# Editing a nanobody against Immunity protein 26

Target, Immunity protein 26 from Bacteroidota: MGRLSDFFPEGIKQEIANFNLEIGNVIKCFTSHTNPPKEKRFVILGINDEGNYVGSVFINTNVNFNIINSQELLELQYPIKNQANDYLDHDSFIDCSELFEFDRQSLYDLLMKEPERALGKVLPEDLEKLFTLVKSSPIIEPKILKEYKLN

Starting nanobody: EVQLVESGGGLVRAGGSLRLSCAASLRIPLDWIFMVGWFRQDPGKEREFVAAIVVRIGYPSYPDSVKGRFTISKDNARNAVYLQMNNLKPEDTAVYYCAVDRNGGLDIDAFNYWGQGTQVTVSS

In silico complex, binder last:
Amino acid sequence: MGRLSDFFPEGIKQEIANFNLEIGNVIKCFTSHTNPPKEKRFVILGINDEGNYVGSVFINTNVNFNIINSQELLELQYPIKNQANDYLDHDSFIDCSELFEFDRQSLYDLLMKEPERALGKVLPEDLEKLFTLVKSSPIIEPKILKEYKLN
Amino acid sequence: EVQLVESGGGLVRAGGSLRLSCAASLRIPLDWIFMVGWFRQDPGKEREFVAAIVVRIGYPSYPDSVKGRFTISKDNARNAVYLQMNNLKPEDTAVYYCAVDRNGGLDIDAFNYWGQGTQVTVSS
């Protein structure tokens, strides 16, 4: 049996990449948003008006208590189970305290080259809870929340 | 999770037609499904790709072995996908499976949800 991809035209890969850059999608990519830079999984929660940036929250296996150092910030860590969510390797926490921007074209180019970095969408009920938590973050500037329609 | 229910299988003479249906659970909206596929399997063999449709745009794909005879389609109103099988041949005899690809992968492993299967038997 040949590869399933052999049955689809070139334009379908563009449609797949666009499908995987929508709100709720989980992407794994190397990012300098962390120190040191490393591979991270993140959930896209918003797209700016121009459509050229996505606002995202990171998925962590463990809570980093050097950064998450108050009860308020700890309450913004959303626990998520690997068993029900195949975009995860381990039980994890989604950190809704901060929002990180990614250039959409760069992610698109990445997914065209490495489509396996698109890991699927969070469930609708999880997405709604993530919206609620992000809106309550004391760290995210109100103008950023407004820019990504998370206000 | 997603529950898939196939129907429409059965016994038919060579040259005949059957229409298979696949209905998905409403727990996952259609907008969150990238692709629905049909696969078939003879005992002791690997599953064979039969047809797929990219749900959002309605794009169908088929291997040469069934192209021109089989048609995959969707019905948004009934939240269902169909496989119309015309001019059936004895070699089309197999268990037919409906499967869902939520993630947009182009690999059989991207199909994370599978139905129970429905038997299609084509007699000479």
């Amino acid at each position: 049996m040949g590869r399933l991809s052999d049955f689809f035209p070139e334009g379908i890969k563009q449609e797949i990449a666009n499908f995987n850059l929508e709100i709720g999608n989980v992407i794994k990519c190397f990012t300098s948003h962390t120190n040191p830079p490393k591979e991270k999984r993140f959930v896209i929660l918003g797209i700016n008006d121009e459509g050229n940036y996505v606002g995202s929250v990171f998925i962590n296996t463990n809570v980093n208590f050097n950064i998450i150092n108050s009860q308020e910030l700890l309450e913004l860590q959303y626990p998520i189970k690997n068993q029900a969510n195949d975009y995860l390797d381990h039980d994890s926490f989604i950190d809704c305290s901060e929002l990180f921007e990614f250039d959409r074209q760069s992610l698109y180019d990445l997914l065209m080259k490495e489509p396996e970095r698109a890991l699927g969408k969070v469930l609708p009920e999880d997405l709604e809870k993530l919206f609620t938590l992000v809106k309550s973050s004391p760290i995210i500037e109100p103008k950023i929340l407004k820019e990504y329609k998370l206000n | 999770e997603v529950q898939l229910v196939e129907s429409g299988g059965g016994l038919v003479r060579a040259g005949g037609s059957l229409r298979l249906s696949c209905a998905a659970s409403l727990r996952i909206p259609l907008d969150w499904i990238f692709m629905v596929g049909w696969f078939r399997q003879d005992p002791g063999k690997e599953r064979e790709f039969v047809a797929a449709i990219v749900v959002r745009i309605g794009y169908p794909s088929y291997p040469d072995s069934v192209k021109g005879r089989f048609t995959i389609s969707k019905d948004n109103a009934r939240n269902a996908v169909y496989l119309q099988m015309n001019n059936l041949k004895p070699e089309d005899t197999a268990v037919y499976y409906c499967a869902v690809d939520r993630n947009g992968g182009l690999d059989i492993d991207a199909f994370n949800y599978w139905g129970q299967g429905t038997q299609v038997t084509v007699s000479s």

Residues are numbered sequentially along each chain, not by an antibody scheme.

The site centred on a hydrophobic stretch of the target, including Met1, Leu4, Phe7, Phe8, Ile12, Ile16 and Phe19, which the nanobody covered with its framework and all three CDR loops. CDR1 and CDR3 also reached a second target segment around Lys121.

All structures and outcomes here were predicted rather than measured, and real binding may differ. Each trial edited the incumbent, the best design so far, and its edits were carried forward only if computed binding went up.

## The loops around the hydrophobic stretch

Trial 1 made Leu106Asn in CDR3, and computed binding stayed about level. Leucine had rested against the target's Ser5, Phe8 and Ile16, while asparagine turned to target Glu116 and hydrogen-bonded to its backbone. The polar contact may have offset the lost packing.

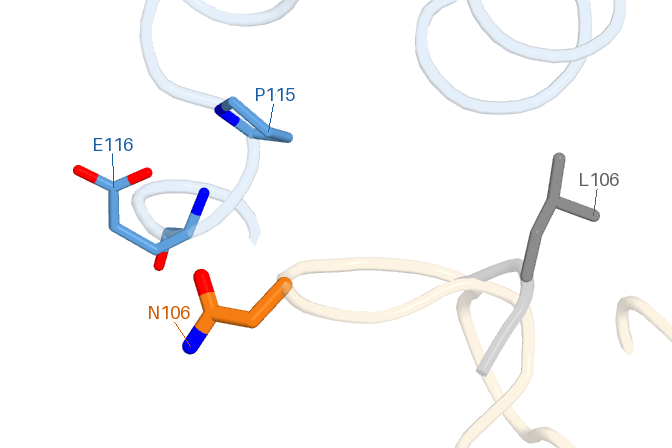
Leu106Asn, with the old binder laid onto the new pose, the old side chain gray, the new one orange, and target Pro115 and Glu116 blue. These views use one predicted model apiece and draw its polar contacts as dashes; the description keeps to bonds found in a majority of the models.

Arg56Asn in CDR2, trial 2, also left computed binding steady. The shorter side chain gave up a salt bridge to the target's Glu22 and contact with its Phe19. Removing a positive charge near target Lys121, along with new packing elsewhere, may have compensated.

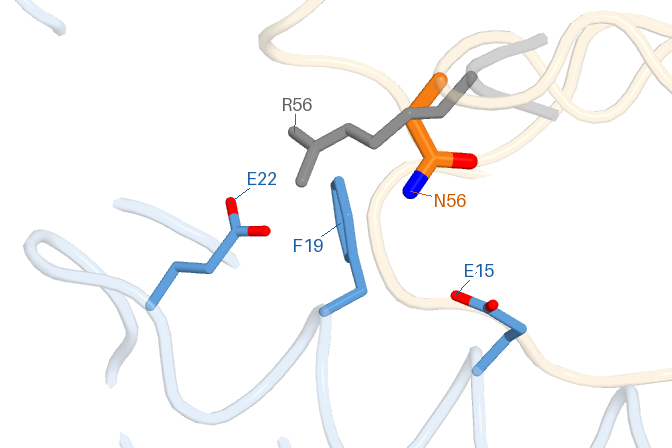
Arg56Asn with target Glu15, Phe19 and Glu22.

Trial 3 paired Phe34Tyr in CDR1 with Asp107Met in CDR3, to little effect on computed binding. Position 34 traded the target's Ile16 and Phe19 for hydrogen bonds to its Asn20 and Asn25, and methionine lay against target Arg3.

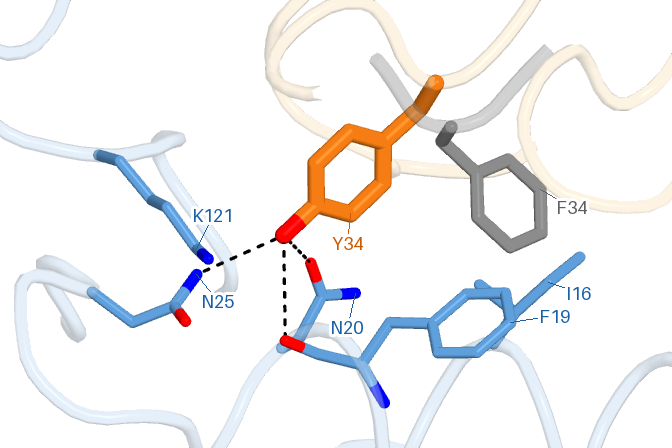
Phe34Tyr with target Ile16, Phe19, Asn20 and Asn25.

With Ser61Leu in CDR2 and Asn103Pro in CDR3, trial 4, computed binding went down. Serine had hydrogen-bonded to the backbone of target Phe7, and the backbone of binder Asn103 to target Asn20. Leucine lacks a hydroxyl and proline a backbone NH, so either could have cost a bond, but the new pose was too uncertain to tell.

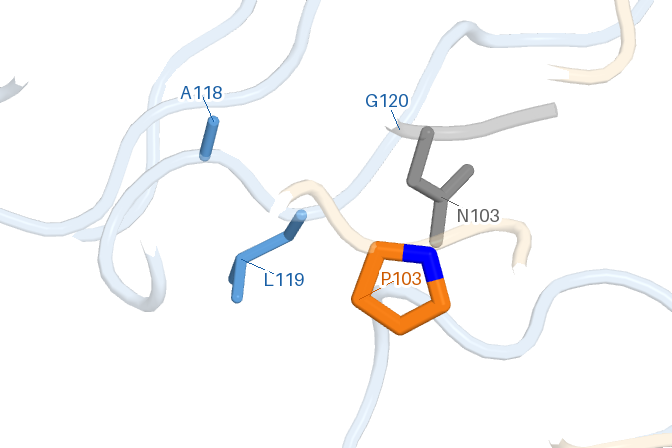
Asn103Pro with target Ala118, Leu119 and Gly120.

Trial 5 combined Phe34Glu with Arg102Leu in CDR3, and computed binding hardly moved. Glutamate still lay against target Phe19, while leucine lost arginine's hydrogen bond to the backbone of target Lys121. Position 34 apparently did not require a ring.

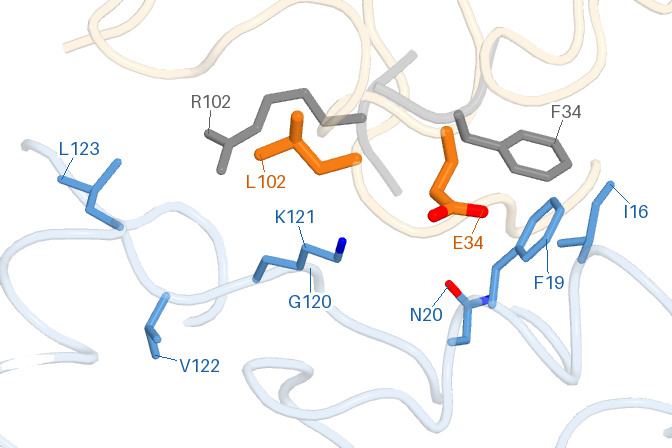
Phe34Glu and Arg102Leu with target Ile16, Phe19, Gly120 and Lys121.

Gly104Lys in CDR3, trial 6, sent computed binding down. Glycine had grazed the target's Ile16 and Asn20, and lysine merely brushed its Ala118. Nearby, binder Leu106 left target Ile16. The loop may have needed glycine's small size or flexibility.

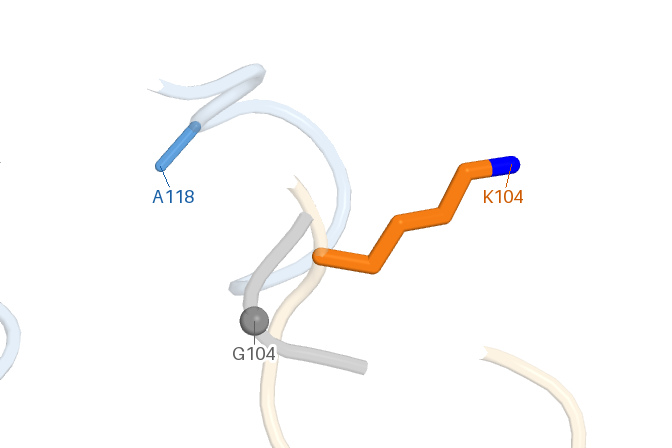
Gly104Lys with target Ala118, the old binder laid onto the new pose.

In trial 7, Ile33Val in CDR1 came with Leu106Gln, and computed binding fell. Position 33 lost a faint contact with target Phe19. Glutamine stayed on the target's Ser5 but exchanged its Phe8 and Ile16 for Pro115. Asparagine had left the same hydrophobic residues without penalty, so that loss alone did not explain the drop.

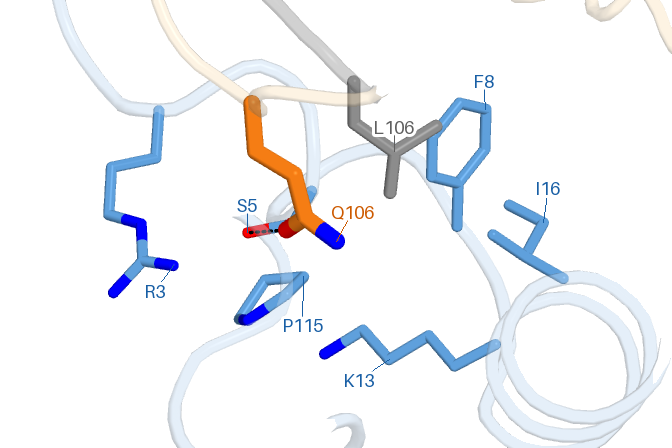
Leu106Gln with target Ser5, Phe8, Ile16 and Pro115.

## CDR2 and the target helix around Ile12

Trial 8 made Val54Phe, and computed binding went down. Valine had fitted against the target's Phe8 and Ile12, whereas the ring lay on its Ile12 and Glu15. Binder Leu106 also lost target Phe8, suggesting that the ring was too bulky for the surrounding packing.

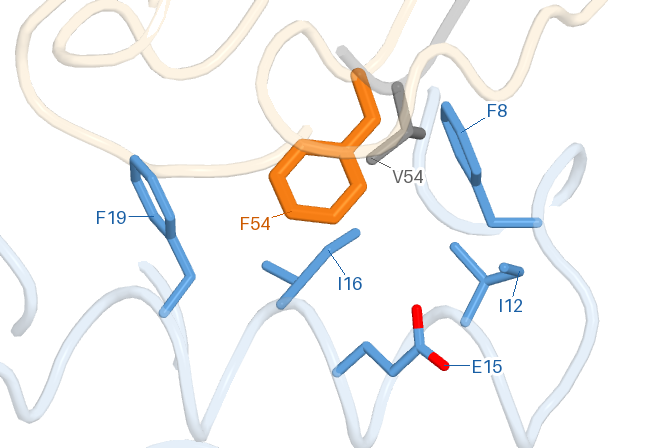
Val54Phe with target Phe8, Ile12 and Glu15.

Trial 9 made Ile57Leu, and computed binding went up. Isoleucine had only skimmed target Glu15, but leucine settled against it, and binder Leu106 gained target Ile12. The two side chains are isomers, so moving the branch outward probably improved the fit to the helix. This design became the incumbent.

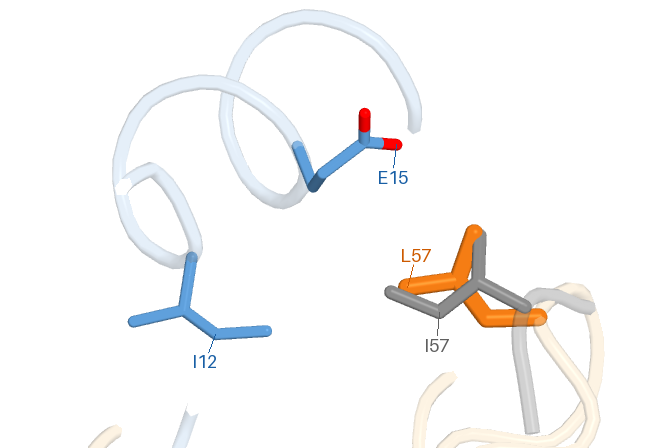
Ile57Leu with target Ile12 and Glu15.

## The flanks, from target Met1 to Pro124

Ile33Leu and the CDR3 edit Ile108Val, trial 10, lowered computed binding. Position 33 slipped away from target Phe19, and position 108 moved from the edge of target Leu4 onto Met1. Binder Asn103 lost its bond to target Asn20, and CDR1 lost some packing. Neither edit could be blamed separately.

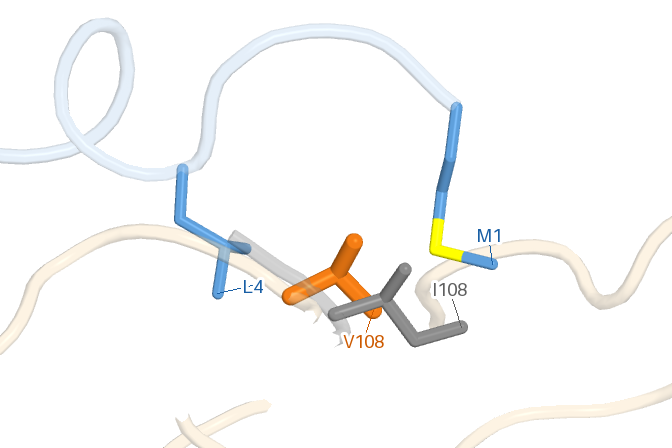
Ile108Val with target Met1 and Leu4, the old binder laid onto the new pose.

Trial 11 joined Asp31Gly in CDR1 to Tyr59Phe in CDR2, and computed binding declined. Position 59 extended its contact from the target's Pro9 to its Phe8 and Ile12, but binder Phe34 and Leu106 both lost that isoleucine. Glycine gave up a marginal contact with target Lys121 and may have loosened CDR1.

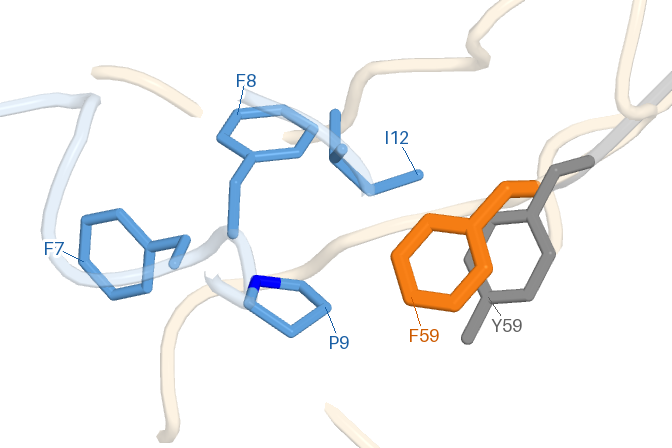
Tyr59Phe with target Phe7, Phe8, Pro9 and Ile12.

After the CDR1 edits Trp32Tyr and Phe34His in trial 12, computed binding was about the same. Tyrosine kept the target's Lys121 and Pro124 but not its Leu123 and Leu127, while histidine still covered target Ile16 and Phe19. Smaller, more polar rings seemed adequate here.

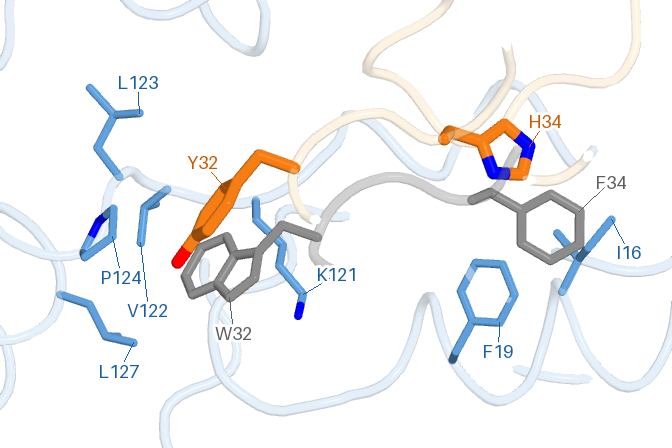
Trp32Tyr and Phe34His with target Ile16, Phe19, Lys121, Pro124 and Leu127.

Trial 13, Ile33Val with Ile108Glu, made no clear difference to computed binding. Valine remained just within reach of target Phe19, and glutamate found no stable partner. Both isoleucines had been peripheral, so there was probably little to lose.

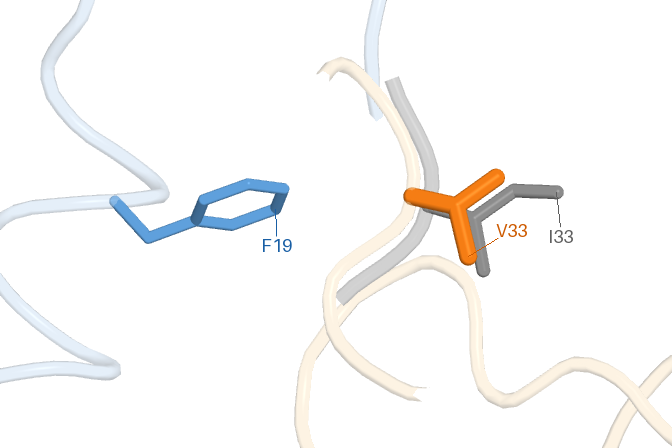
Ile33Val with target Phe19.

Val54Leu and the CDR3 edit Tyr113Phe left computed binding level in trial 14. Leucine preserved valine's contacts with target Phe8 and Ile12, as phenylalanine at 54 had not. Removing the hydroxyl at 113 ended a hydrogen bond to target Asp86 at no evident net cost.

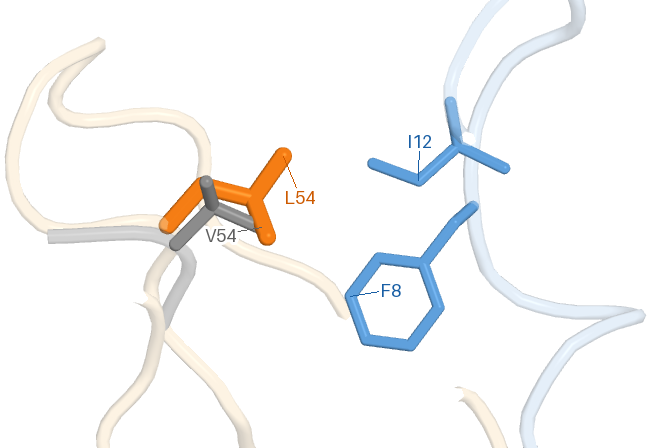
Val54Leu with target Phe8 and Ile12.

Trial 15 paired Trp32Tyr with Ile108Phe, and computed binding rose. Where isoleucine had brushed target Leu4, phenylalanine spread across the target's Met1, Gly2, Arg3, Leu4 and Phe7. The pose shifted, and binder Phe39 and Phe49 gained contact with target Met1. Tyrosine retained only target Pro124. The ring at 108 was thus the likelier contributor, though it was never tested alone. Both edits joined Ile57Leu in the incumbent.

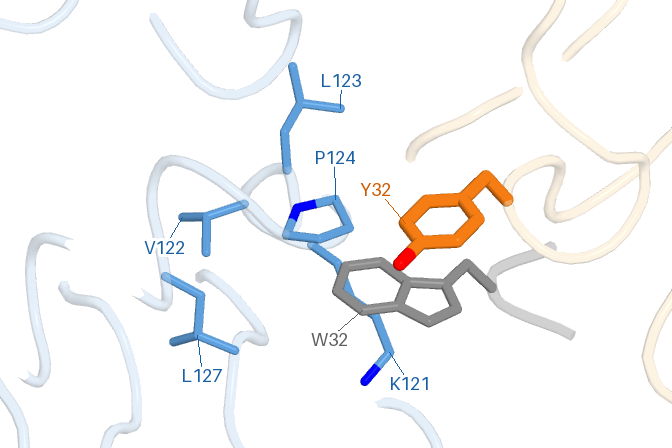
Trp32Tyr with target Lys121, Val122, Leu123, Pro124 and Leu127.

## CDR3 and CDR1 along target Glu116 to Lys121

Gly104Arg and Gly105Ser, trial 16, drove computed binding far down. The glycines had made backbone hydrogen bonds to target Asn20 and Glu116, respectively. Their replacements touched those residues without the bonds. As with lysine at 104, added side chains may have disturbed a close-fitting turn.

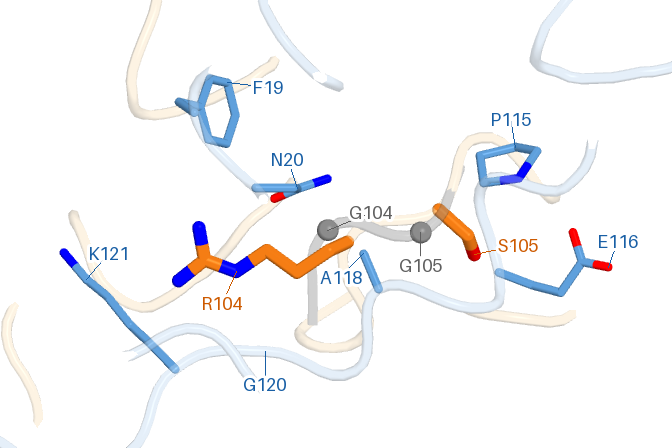
Gly104Arg and Gly105Ser with target Asn20, Glu116 and Ala118.

Phe34Lys and Asn103Thr, trial 17, drove computed binding far up. Lysine left the target's Ile16 and Phe19 and only grazed its Lys121. Threonine kept asparagine's contact with target Leu119 and backbone bond to target Gly120. The gains lay elsewhere: binder Pro29 met target Pro124, and binder Tyr32 leaned on target Lys121 and hydrogen-bonded to the backbone of target Val122. CDR1 may have settled better, or branched threonine may have steadied CDR3, but the contacts did not fully explain so large a rise. Both edits were kept.

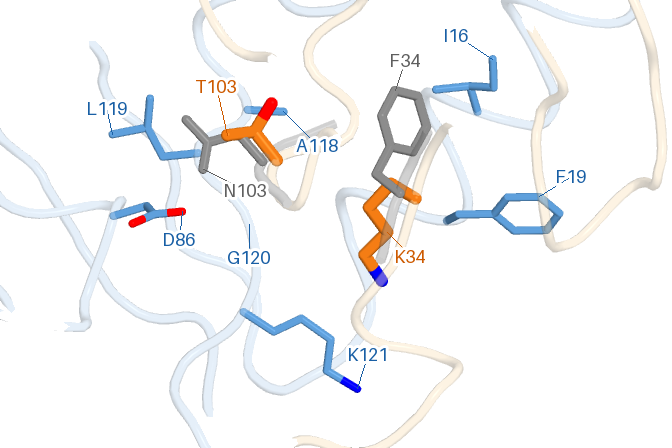
Phe34Lys and Asn103Thr with target Ile16, Phe19, Leu119, Gly120 and Lys121.

## The whole interface

The best design was that of trial 17, carrying Trp32Tyr, Phe34Lys, Ile57Leu, Asn103Thr and Ile108Phe. Its computed binding was far above that of the start, and its interface was predicted with confidence.

Final nanobody: EVQLVESGGGLVRAGGSLRLSCAASLRIPLDYIKMVGWFRQDPGKEREFVAAIVVRLGYPSYPDSVKGRFTISKDNARNAVYLQMNNLKPEDTAVYYCAVDRTGGLDFDAFNYWGQGTQVTVSS

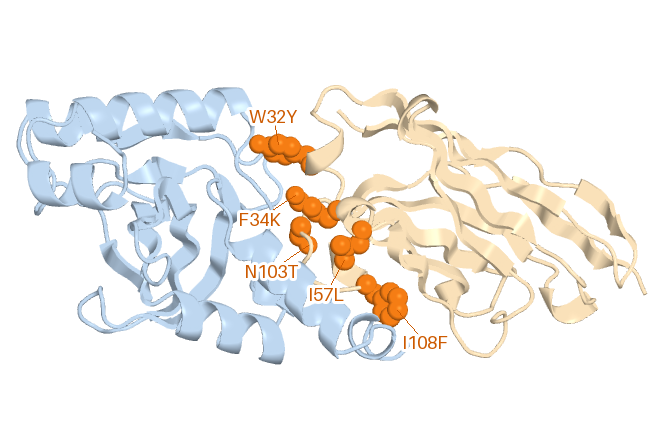
The final complex, with the target pale blue, the binder pale orange and the side chains that differ from the start as orange spheres.

The predictions favored hydrophobic side chains shaped to the target's N-terminal region. Binder Phe39, Phe49 and Phe108 gathered around target Met1, the latter two also covering its Leu4 and Phe7. Against target Phe8 and the adjoining helix, the binder did best with valine or leucine at 54 and leucine at 57, alongside the retained Tyr59, Ser61 and Leu106.

Along the target's second segment, they favored close backbone contact, with threonine at binder position 103 and glycines at 104 and 105, plus an aromatic residue at 32 against target Pro124. Binder position 34 accepted varied chemistry, with lysine favored in company with Thr103, and the salt bridge from binder Arg56 appeared dispensable.

The predictions argued most directly against long side chains at 104 and a bulky ring at 54. Leucine at 61 with proline at 103, and glycine at 31 with phenylalanine at 59, were also disfavored, though only tested as pairs.